The binder covered a patch of its target where helix, strand and loop residues came together: nonpolar side chains in some places, charged groups and exposed backbone in others. The target was a DUF3800 domain-containing protein from Pelotomaculum, and the binder was a 68-residue minibinder. All structures and outcomes here were computed, the outcomes being judged from modelled complexes and how well their interfaces scored; nothing was measured.

Target sequence: MIIYVEESGFQKNWTFVAVKIFSEKSARSSVNKWRHYAASISKKFVANEYKDCKTPDQQRQKMLHEISVKGFQFWVVHFVNYRGHKKDYSEAIVKLLMDVDLTDVSLIVLDKVERSKRYMDKHIEKIREEMLCPCNVRWGLSEKEKGIQIADAICGAASRDFNNMTAPSFFYLIKHLKQGVKIIVK
Starting binder sequence: SEKENAAAMKQLKHQLESALFIYEISDSDSAEEYFKLKLKQIETKYLEAFKDNPKLVAEAKALIKQYQ

Backbone model:
Amino acid sequence: MIIYVEESGFQKNWTFVAVKIFSEKSARSSVNKWRHYAASISKKFVANEYKDCKTPDQQRQKMLHEISVKGFQFWVVHFVNYRGHKKDYSEAIVKLLMDVDLTDVSLIVLDKVERSKRYMDKHIEKIREEMLCPCNVRWGLSEKEKGIQIADAICGAASRDFNNMTAPSFFYLIKHLKQGVKIIVK
Amino acid sequence: SEKENAAAMKQLKHQLESALFIYEISDSDSAEEYFKLKLKQIETKYLEAFKDNPKLVAEAKALIKQYQ
Repeated sequence: MIIYVEESGFQKNWTFVAVKIFSEKSARSSVNKWRHYAASISKKFVANEYKDCKTPDQQRQKMLHEISVKGFQFWVVHFVNYRGHKKDYSEAIVKLLMDVDLTDVSLIVLDKVERSKRYMDKHIEKIREEMLCPCNVRWGLSEKEKGIQIADAICGAASRDFNNMTAPSFFYLIKHLKQGVKIIVK
Repeated sequence: SEKENAAAMKQLKHQLESALFIYEISDSDSAEEYFKLKLKQIETKYLEAFKDNPKLVAEAKALIKQYQ
């Protein structure tokens, strides 16, 4: 199976999500199914990529419904007093994945949070060392990785509840798939 | 305005429900303390928003107390 990781935050409050998906093909199938349904309910919205912060609420709800039906299991960690990616990203990923069962995982794909490939690769090396990670870890781009788009939908829903946003979160639609929800105050 | 105050009170209830939901689903030993911090943050925000209307301040405090 593949784990896809996404993050969402504002200032010092950051939410990270790991979602376990059988394969890249499974992720692509679900995103394509969402695109079909989203187009059927909105004449103005046609997107090739799911971006939670740019997706209207009805279409966000449809993505979370697809996740619910497919049964994609996920983990959440929320950080209070997050100091930024350069300082805290590697620790955040280690804390997110520490209690995840990796025995059936062949690949972990991280959303690219550093502009520099070199700094992103440094994060990956530190994460692998601290976890003694048994599988491959790489970064990906959300426009190319459908699994990152699924993780983005989950992370956006969770983040709306953690950050007390006014828009509906719809996070309750997928609560039966949560495998862990942690809060870390730095 | 009266309409703006009613919308803000509805938003207050929504934020209280979201904070409670996070508390209910969290697996962390820190969950209760985090919930108490969120309730205090929500209270500070809405007492400031309602500061010129003592009746709304009292209503907001009463509503928040139901979650404590």

In the starting model, the binder's first helix ran Gln11, His14, Gln15, Ser18, Phe21, Ile22 and Ile25 along the target's helical residues 160 to 175 and the loop at 164 to 169. The binder's loop residues Asp27 and Ser28 met the target strand at Val181 to Ile183. From the second helix, Tyr34 reached the target's His78, Val80, Phe162 and Ile183, and Lys38 hydrogen-bonded to the backbone of Phe162. Each trial below was compared with the parent sequence, the best design up to that point.

Trial 1 combined three edits in the first helix: Ser18Asn, Phe21Tyr and Ile25Asn. Together they were predicted to be severely harmful, and the parent sequence stayed as it was. Ser18 had hydrogen-bonded to the target's Asp161, Phe21 had packed against Phe171, Tyr172 and Lys175, and Ile25 had packed against Phe171 and Lys178. The model no longer placed the binder reliably. Polar groups added at two nonpolar contacts may have contributed, though the edits were not separated.

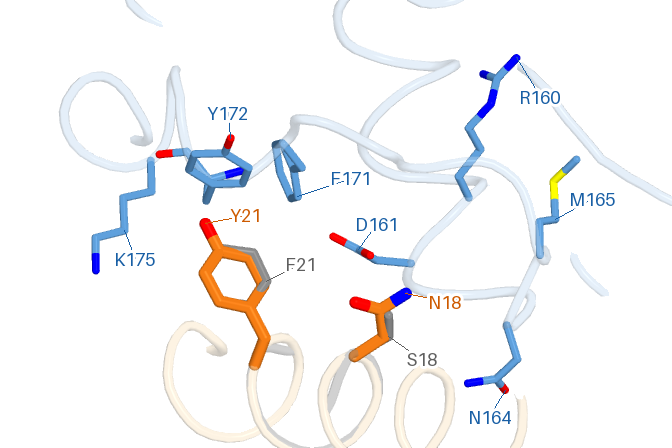
Ser18Asn and Phe21Tyr, laid onto the earlier pose near the target's Asp161, Phe171 and Lys175 (old side chains gray, new ones orange, target residues blue). Here and below, any dashes link polar atoms that lie close in one sampled model; only those that persist from model to model count as bonds in the text.

Trial 2 paired Ser26Arg, in the binder's loop, with Ala31Ser, early in the second helix. The pair was predicted to be severely harmful, and neither edit was kept. Both original residues were small and made only marginal contact, Ser26 with the target's Val181 and Ile183, Ala31 with Ile183. No dependable interface was predicted afterward. A long, charged arginine beside two nonpolar residues is a plausible cause, but an unproven one.

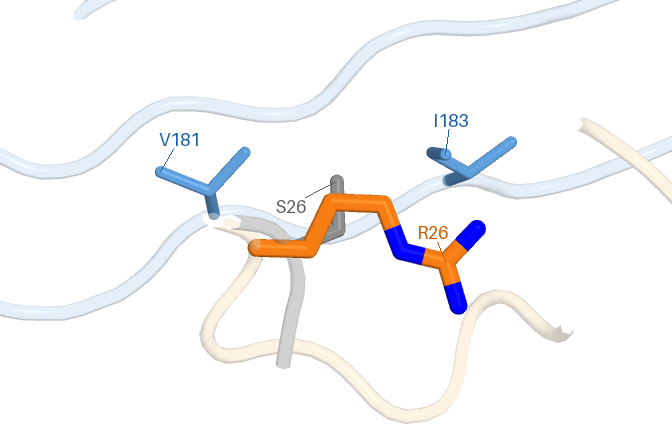
Ser26Arg, laid onto the earlier pose beside the target's Val181 and Ile183.

Trial 3 paired Tyr34Phe, in the second helix, with Lys55Glu, in the third. The pair was predicted to be helpful, so both edits entered the parent sequence. Phe34 gave up the tyrosine's hydrogen bond to the target's His78 but still packed against His78, Val80, Phe162 and Ile183. Residue 55 had no steady target contact before or after. Ser18 also gained a hydrogen bond to the backbone of Asp161. One inference is that a purely nonpolar ring suited this largely nonpolar pocket better.

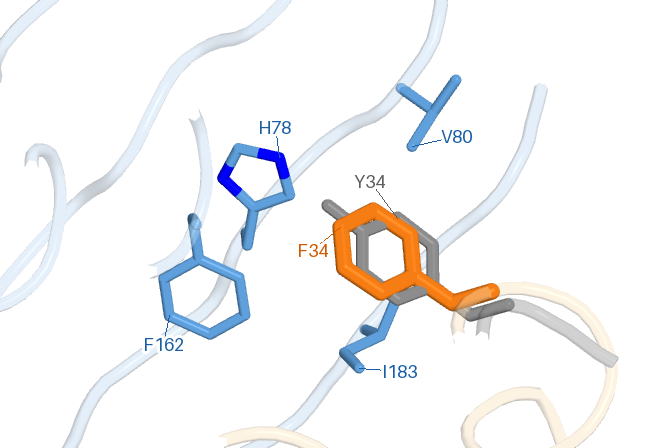
Tyr34Phe among the target's His78, Val80, Phe162 and Ile183.

Trial 4 made two edits in the second helix, Phe34Leu and Lys38Arg. They were predicted to be severely harmful, and the parent sequence was unchanged. Phe34 had packed against the target's His78, Val80, Phe162 and Ile183, while Lys38 had hydrogen-bonded to the backbone of Phe162. With both replaced, the binder's placement became uncertain. Leucine is nonpolar but lacks an aromatic ring, which may matter here; the share due to arginine is unknown.

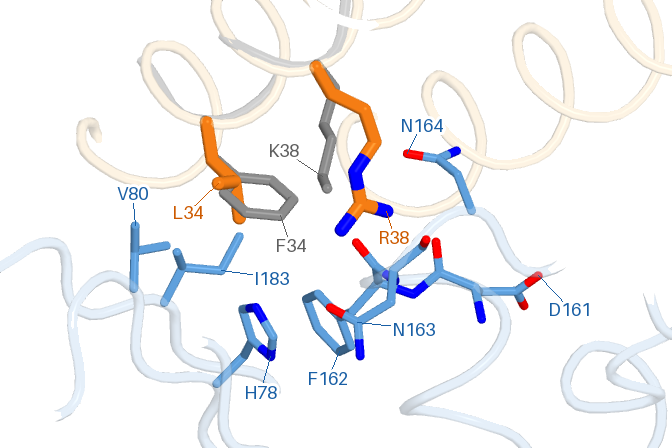
Phe34Leu and Lys38Arg, laid onto the earlier pose near the target's His78, Phe162 and Ile183.

Trial 5 returned to the first helix with Ser18Asn and Phe21Leu. The combination was predicted to be severely harmful and was dropped. Asn18 kept a hydrogen bond to the backbone of the target's Asp161 and exchanged the one to its side chain for one to Asn164. Leu21, however, only grazed Lys175, losing the packing against Phe171 and Tyr172. Ser28 also stopped packing against Ile183. The shorter leucine probably left the target's aromatic residues poorly covered.

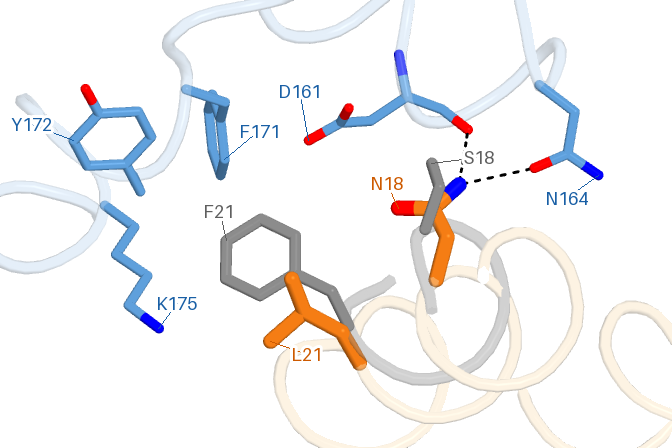
Ser18Asn and Phe21Leu near the target's Asp161, Asn164, Phe171 and Lys175.

Trial 6 placed two nonpolar residues in the binder's loop, Ser26Met and Asp27Leu. It was predicted to be severely harmful, and the parent sequence stood. Asp27 had met the target's Val181 through a backbone-to-backbone hydrogen bond, a side-chain hydrogen bond to the backbone, and packing. None of this could be counted on in the new model. Leucine's side chain cannot form hydrogen bonds, a likely part of the loss, although Met26 changed as well.

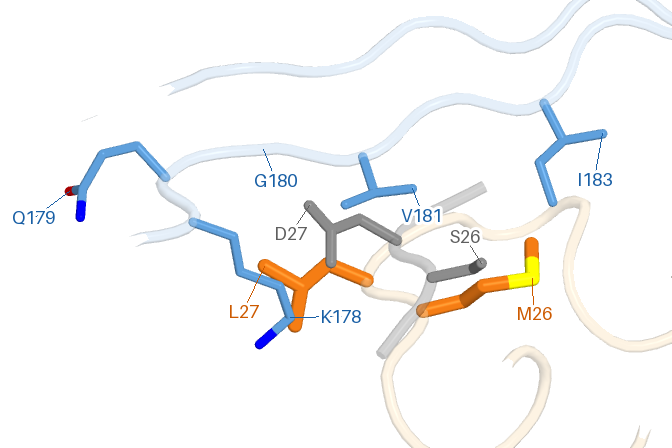
Ser26Met and Asp27Leu near the target's Val181 and Ile183.

Trial 7 combined His14Phe and Phe21Ser, both in the first helix. The result was predicted to be severely harmful, and neither edit was carried forward. In the parent sequence, His14 made only slight contact with the target's Met165 and Thr166, whereas Phe21 packed against Phe171, Tyr172 and Lys175. The new interface was not reliably predicted. Serine is small and polar, so it probably could not replace that packing; the effect of Phe14 remains open.

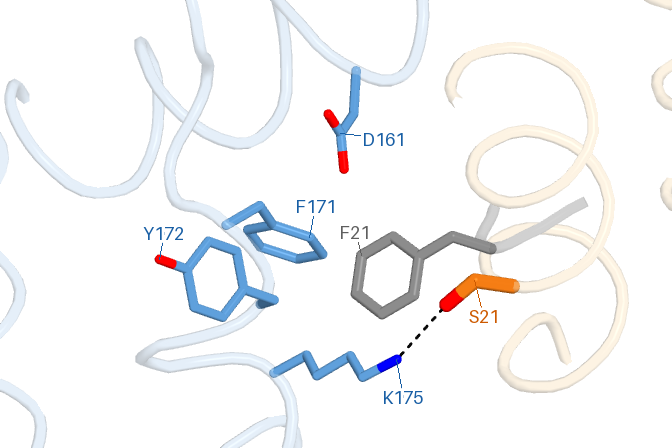
Phe21Ser near the target's Phe171, Tyr172 and Lys175.

Trial 8 made three edits: Asp27Glu and Ser28His in the loop, and Phe34Ala in the second helix. Together they were predicted to be severely harmful, and the parent sequence was retained. Asp27 had bonded to Val181 of the target, Ser28 had hydrogen-bonded to the backbone of Ile183 and packed against Lys182 and Ile183, and Phe34 had filled its nonpolar pocket. The model lost a trustworthy arrangement. Alanine is much smaller than phenylalanine, which may explain part of this.

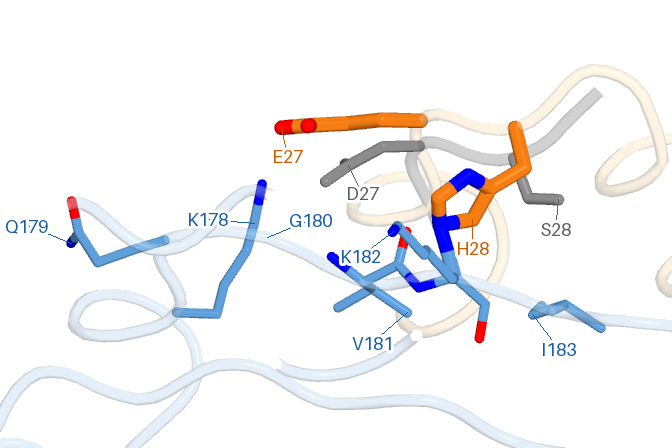
Asp27Glu and Ser28His near the target's Val181, Lys182 and Ile183.

Trial 9 paired Ser18Pro, in the first helix, with Ser26Ala, in the loop. The pair was predicted to be severely harmful and was not adopted. Pro18 packed against the target's Asp161 but lost both hydrogen bonds that Ser18 had made to it. Ala26 packed against Ile183, and Ser30 gained a hydrogen bond to that residue's backbone, while Phe21 lost Tyr172. Proline's side chain cannot hydrogen-bond, and proline often disturbs helices, so it is the likelier problem.

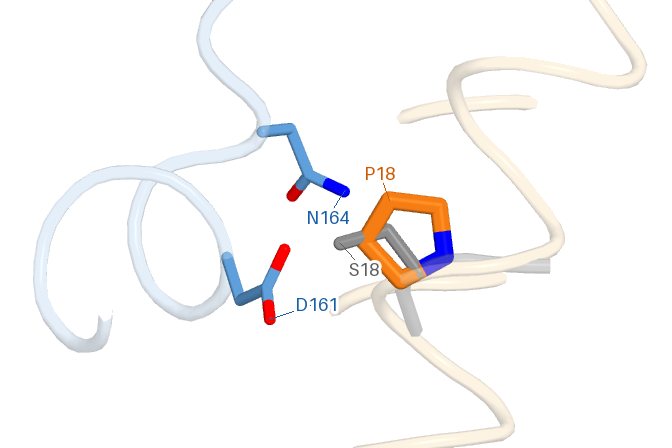
Ser18Pro near the target's Asp161 and Asn164.

Trial 10 brought together Phe21Met, Ser26Ala and Lys38Gln. The set was predicted to be helpful, and all three edits joined the parent sequence. Met21 still packed against the target's Phe171 and Lys175, though not Tyr172, and Ala26 packed against Ile183. Gln38 hydrogen-bonded to the backbones of Asp161 and Phe162 and also to Asn164, against which it packed. Elsewhere, Gln41 gained a hydrogen bond to Asn164, while Ser18 lost one to the backbone of Asp161. Glutamine's neutral, polar side chain plausibly suited these partners, but no single edit can claim the gain.

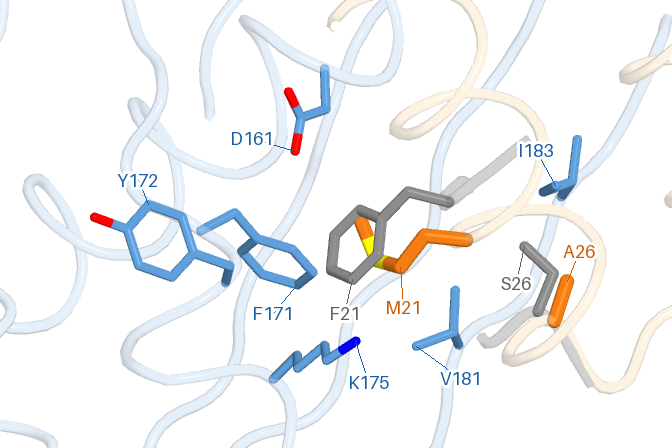
Phe21Met and Ser26Ala near the target's Phe171, Lys175, Val181 and Ile183.

Trial 11 combined Ile22Glu, Phe34Val and Ile42Gln. It was predicted to be severely harmful, and the parent sequence did not change. Ile22 had packed against the target's Asp161 and Phe162, Phe34 against His78, Val80, Phe162 and Ile183, and Ile42 against Asn164. None of these contacts could be confirmed in the new model. Glutamate would bring negative charge close to Asp161, a probable source of repulsion, while valine is smaller than phenylalanine.

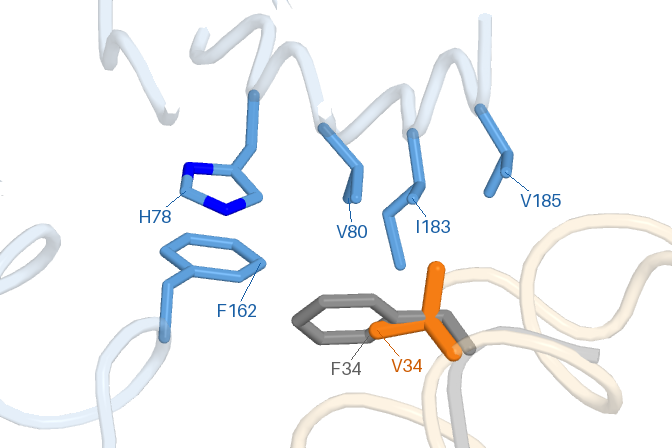
Phe34Val, laid onto the earlier pose among the target's His78, Val80, Phe162 and Ile183.

Trial 12 made two edits in the second helix, Ala31Asp and Gln41His. The pair was predicted to be severely harmful, so both were discarded. Ala31 had only brushed the target's Ile183, and Gln41 had hydrogen-bonded to Asn164. The edited binder had no dependable placement. A charged aspartate near nonpolar Ile183 seems unfavorable, but histidine's contribution could not be separated from it.

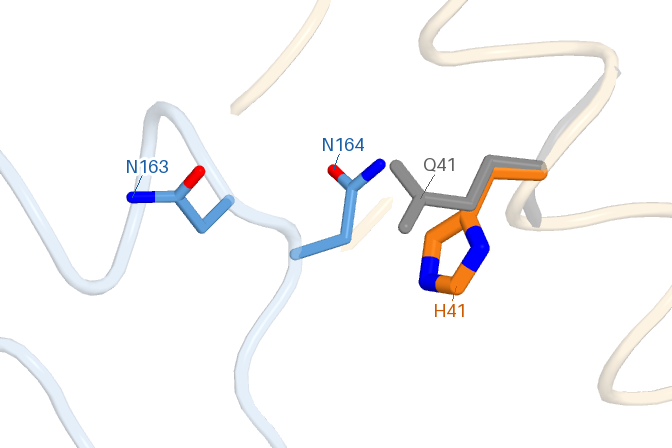
Gln41His, laid onto the earlier pose near the target's Asn163 and Asn164.

Trial 13 introduced Ser18Tyr and Met21Ile in the first helix. They were predicted to be severely harmful, and the parent sequence remained in place. Ser18 by then touched the target's Asp161 only lightly, while Met21 packed against Phe171 and Lys175. Neither new contact was reliably modelled. Tyrosine is far bulkier than serine and isoleucine is shorter than methionine, so either could have been at fault.

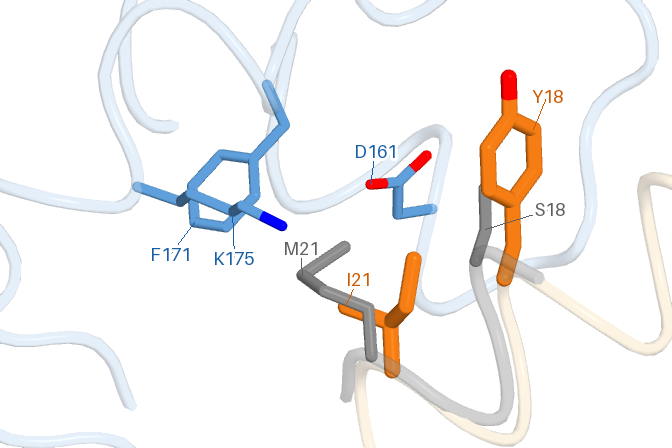
Ser18Tyr and Met21Ile near the target's Asp161, Phe171 and Lys175.

Trial 14 paired His14Glu with Ser18Arg, again in the first helix. The pair was predicted to be helpful, and both edits were carried forward. Arg18 formed a salt bridge with the target's Asp161, packed against it, and hydrogen-bonded to the backbones of Arg160, Met165 and Ala167. Residue 14 had no steady contact before or after. Ser30 gained packing against Ile183, while Gln15 lost a hydrogen bond to the backbone of Asn164. Arginine's positive charge opposite aspartate is the most direct explanation.

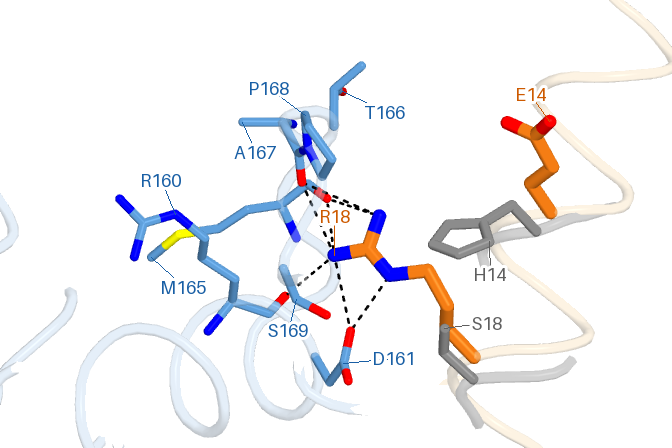
His14Glu and Ser18Arg near the target's Arg160, Asp161, Met165 and Ala167.

Trial 15 combined Arg18Lys, Phe34Tyr and Ile42Val. The combination was predicted to be severely harmful, and the parent sequence was kept. Lys18 held the salt bridge to the target's Asp161 but hydrogen-bonded only to the backbone of Met165, losing Arg160 and Ala167. Tyr34 regained a hydrogen bond to His78 and added one to the backbone of Phe162, yet no longer packed against Phe162. Val42 barely reached Asn164. Lysine has fewer hydrogen-bonding groups than arginine, which may account for part of the decline.

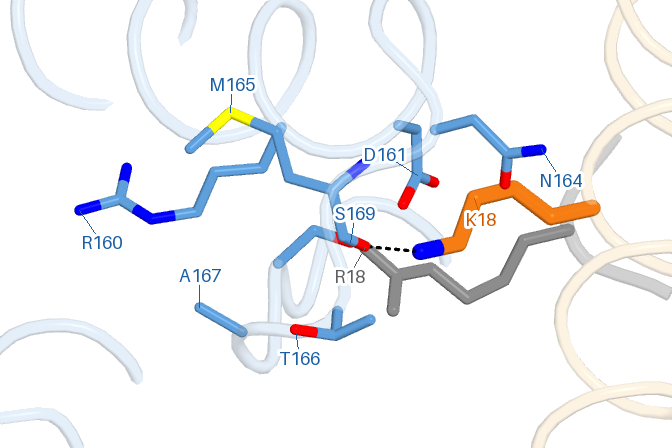
Arg18Lys near the target's Arg160, Asp161, Met165 and Ala167.

Trial 16 paired Arg18Tyr with Ala19Gly in the first helix. It was predicted to be severely harmful, and neither edit was accepted. Arg18 had supplied the salt bridge to the target's Asp161 and three backbone hydrogen bonds, while Ala19 had only skimmed Asn164. The new pose was not dependable. Tyrosine carries no positive charge to pair with aspartate, a likely cost, though glycine may also have loosened the helix.

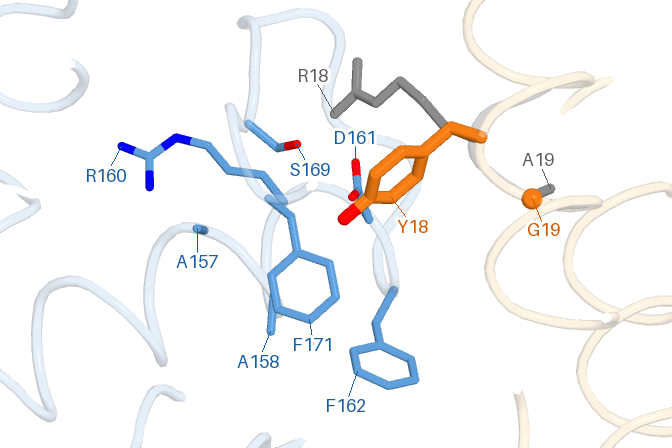
Arg18Tyr and Ala19Gly, laid onto the earlier pose near the target's Arg160, Asp161 and Phe171.

The best design overall was the parent sequence from trial 14, which was predicted to be far better than the starting binder. It carried His14Glu, Ser18Arg, Phe21Met, Ser26Ala, Tyr34Phe, Lys38Gln and Lys55Glu.

Final binder sequence: SEKENAAAMKQLKEQLERALMIYEIADSDSAEEFFKLQLKQIETKYLEAFKDNPELVAEAKALIKQYQ

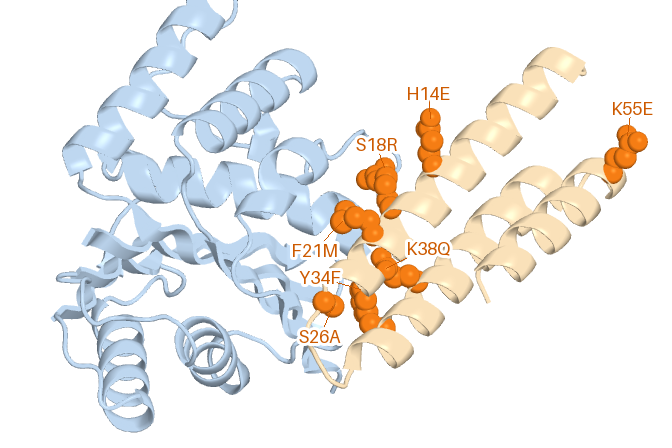
The whole final complex, with the target pale blue, the binder pale orange, and the side chains that differ from the start shown as orange spheres.

For this target, the predictions favored a binder that matched each part of the surface with its own chemistry. At position 18, facing the target's Asp161 and nearby backbone, they favored arginine; asparagine, proline, tyrosine and lysine all appeared in harmful combinations. At 21, a long nonpolar side chain that packed against Phe171 and Lys175 was favored: phenylalanine and then methionine served, while tyrosine, leucine, serine and isoleucine came with losses. Positions 22 and 25 also seemed to call for nonpolar residues, though their polar replacements were never tested alone.

At 34, phenylalanine was favored among His78, Val80, Phe162 and Ile183; leucine, alanine, valine and a return to tyrosine all accompanied harmful results. In the loop, the evidence supported keeping Asp27 and Ser28 for their hydrogen bonds to the strand, and a small residue at 26. Around Asn164, glutamine at 38 and 41 and isoleucine at 42 formed the favored set. The things to avoid were negative charge near Asp161, bulk at 26, and small or polar replacements in the nonpolar contacts. Most edits were tested together, so these remain guides to be tested, not settled rules.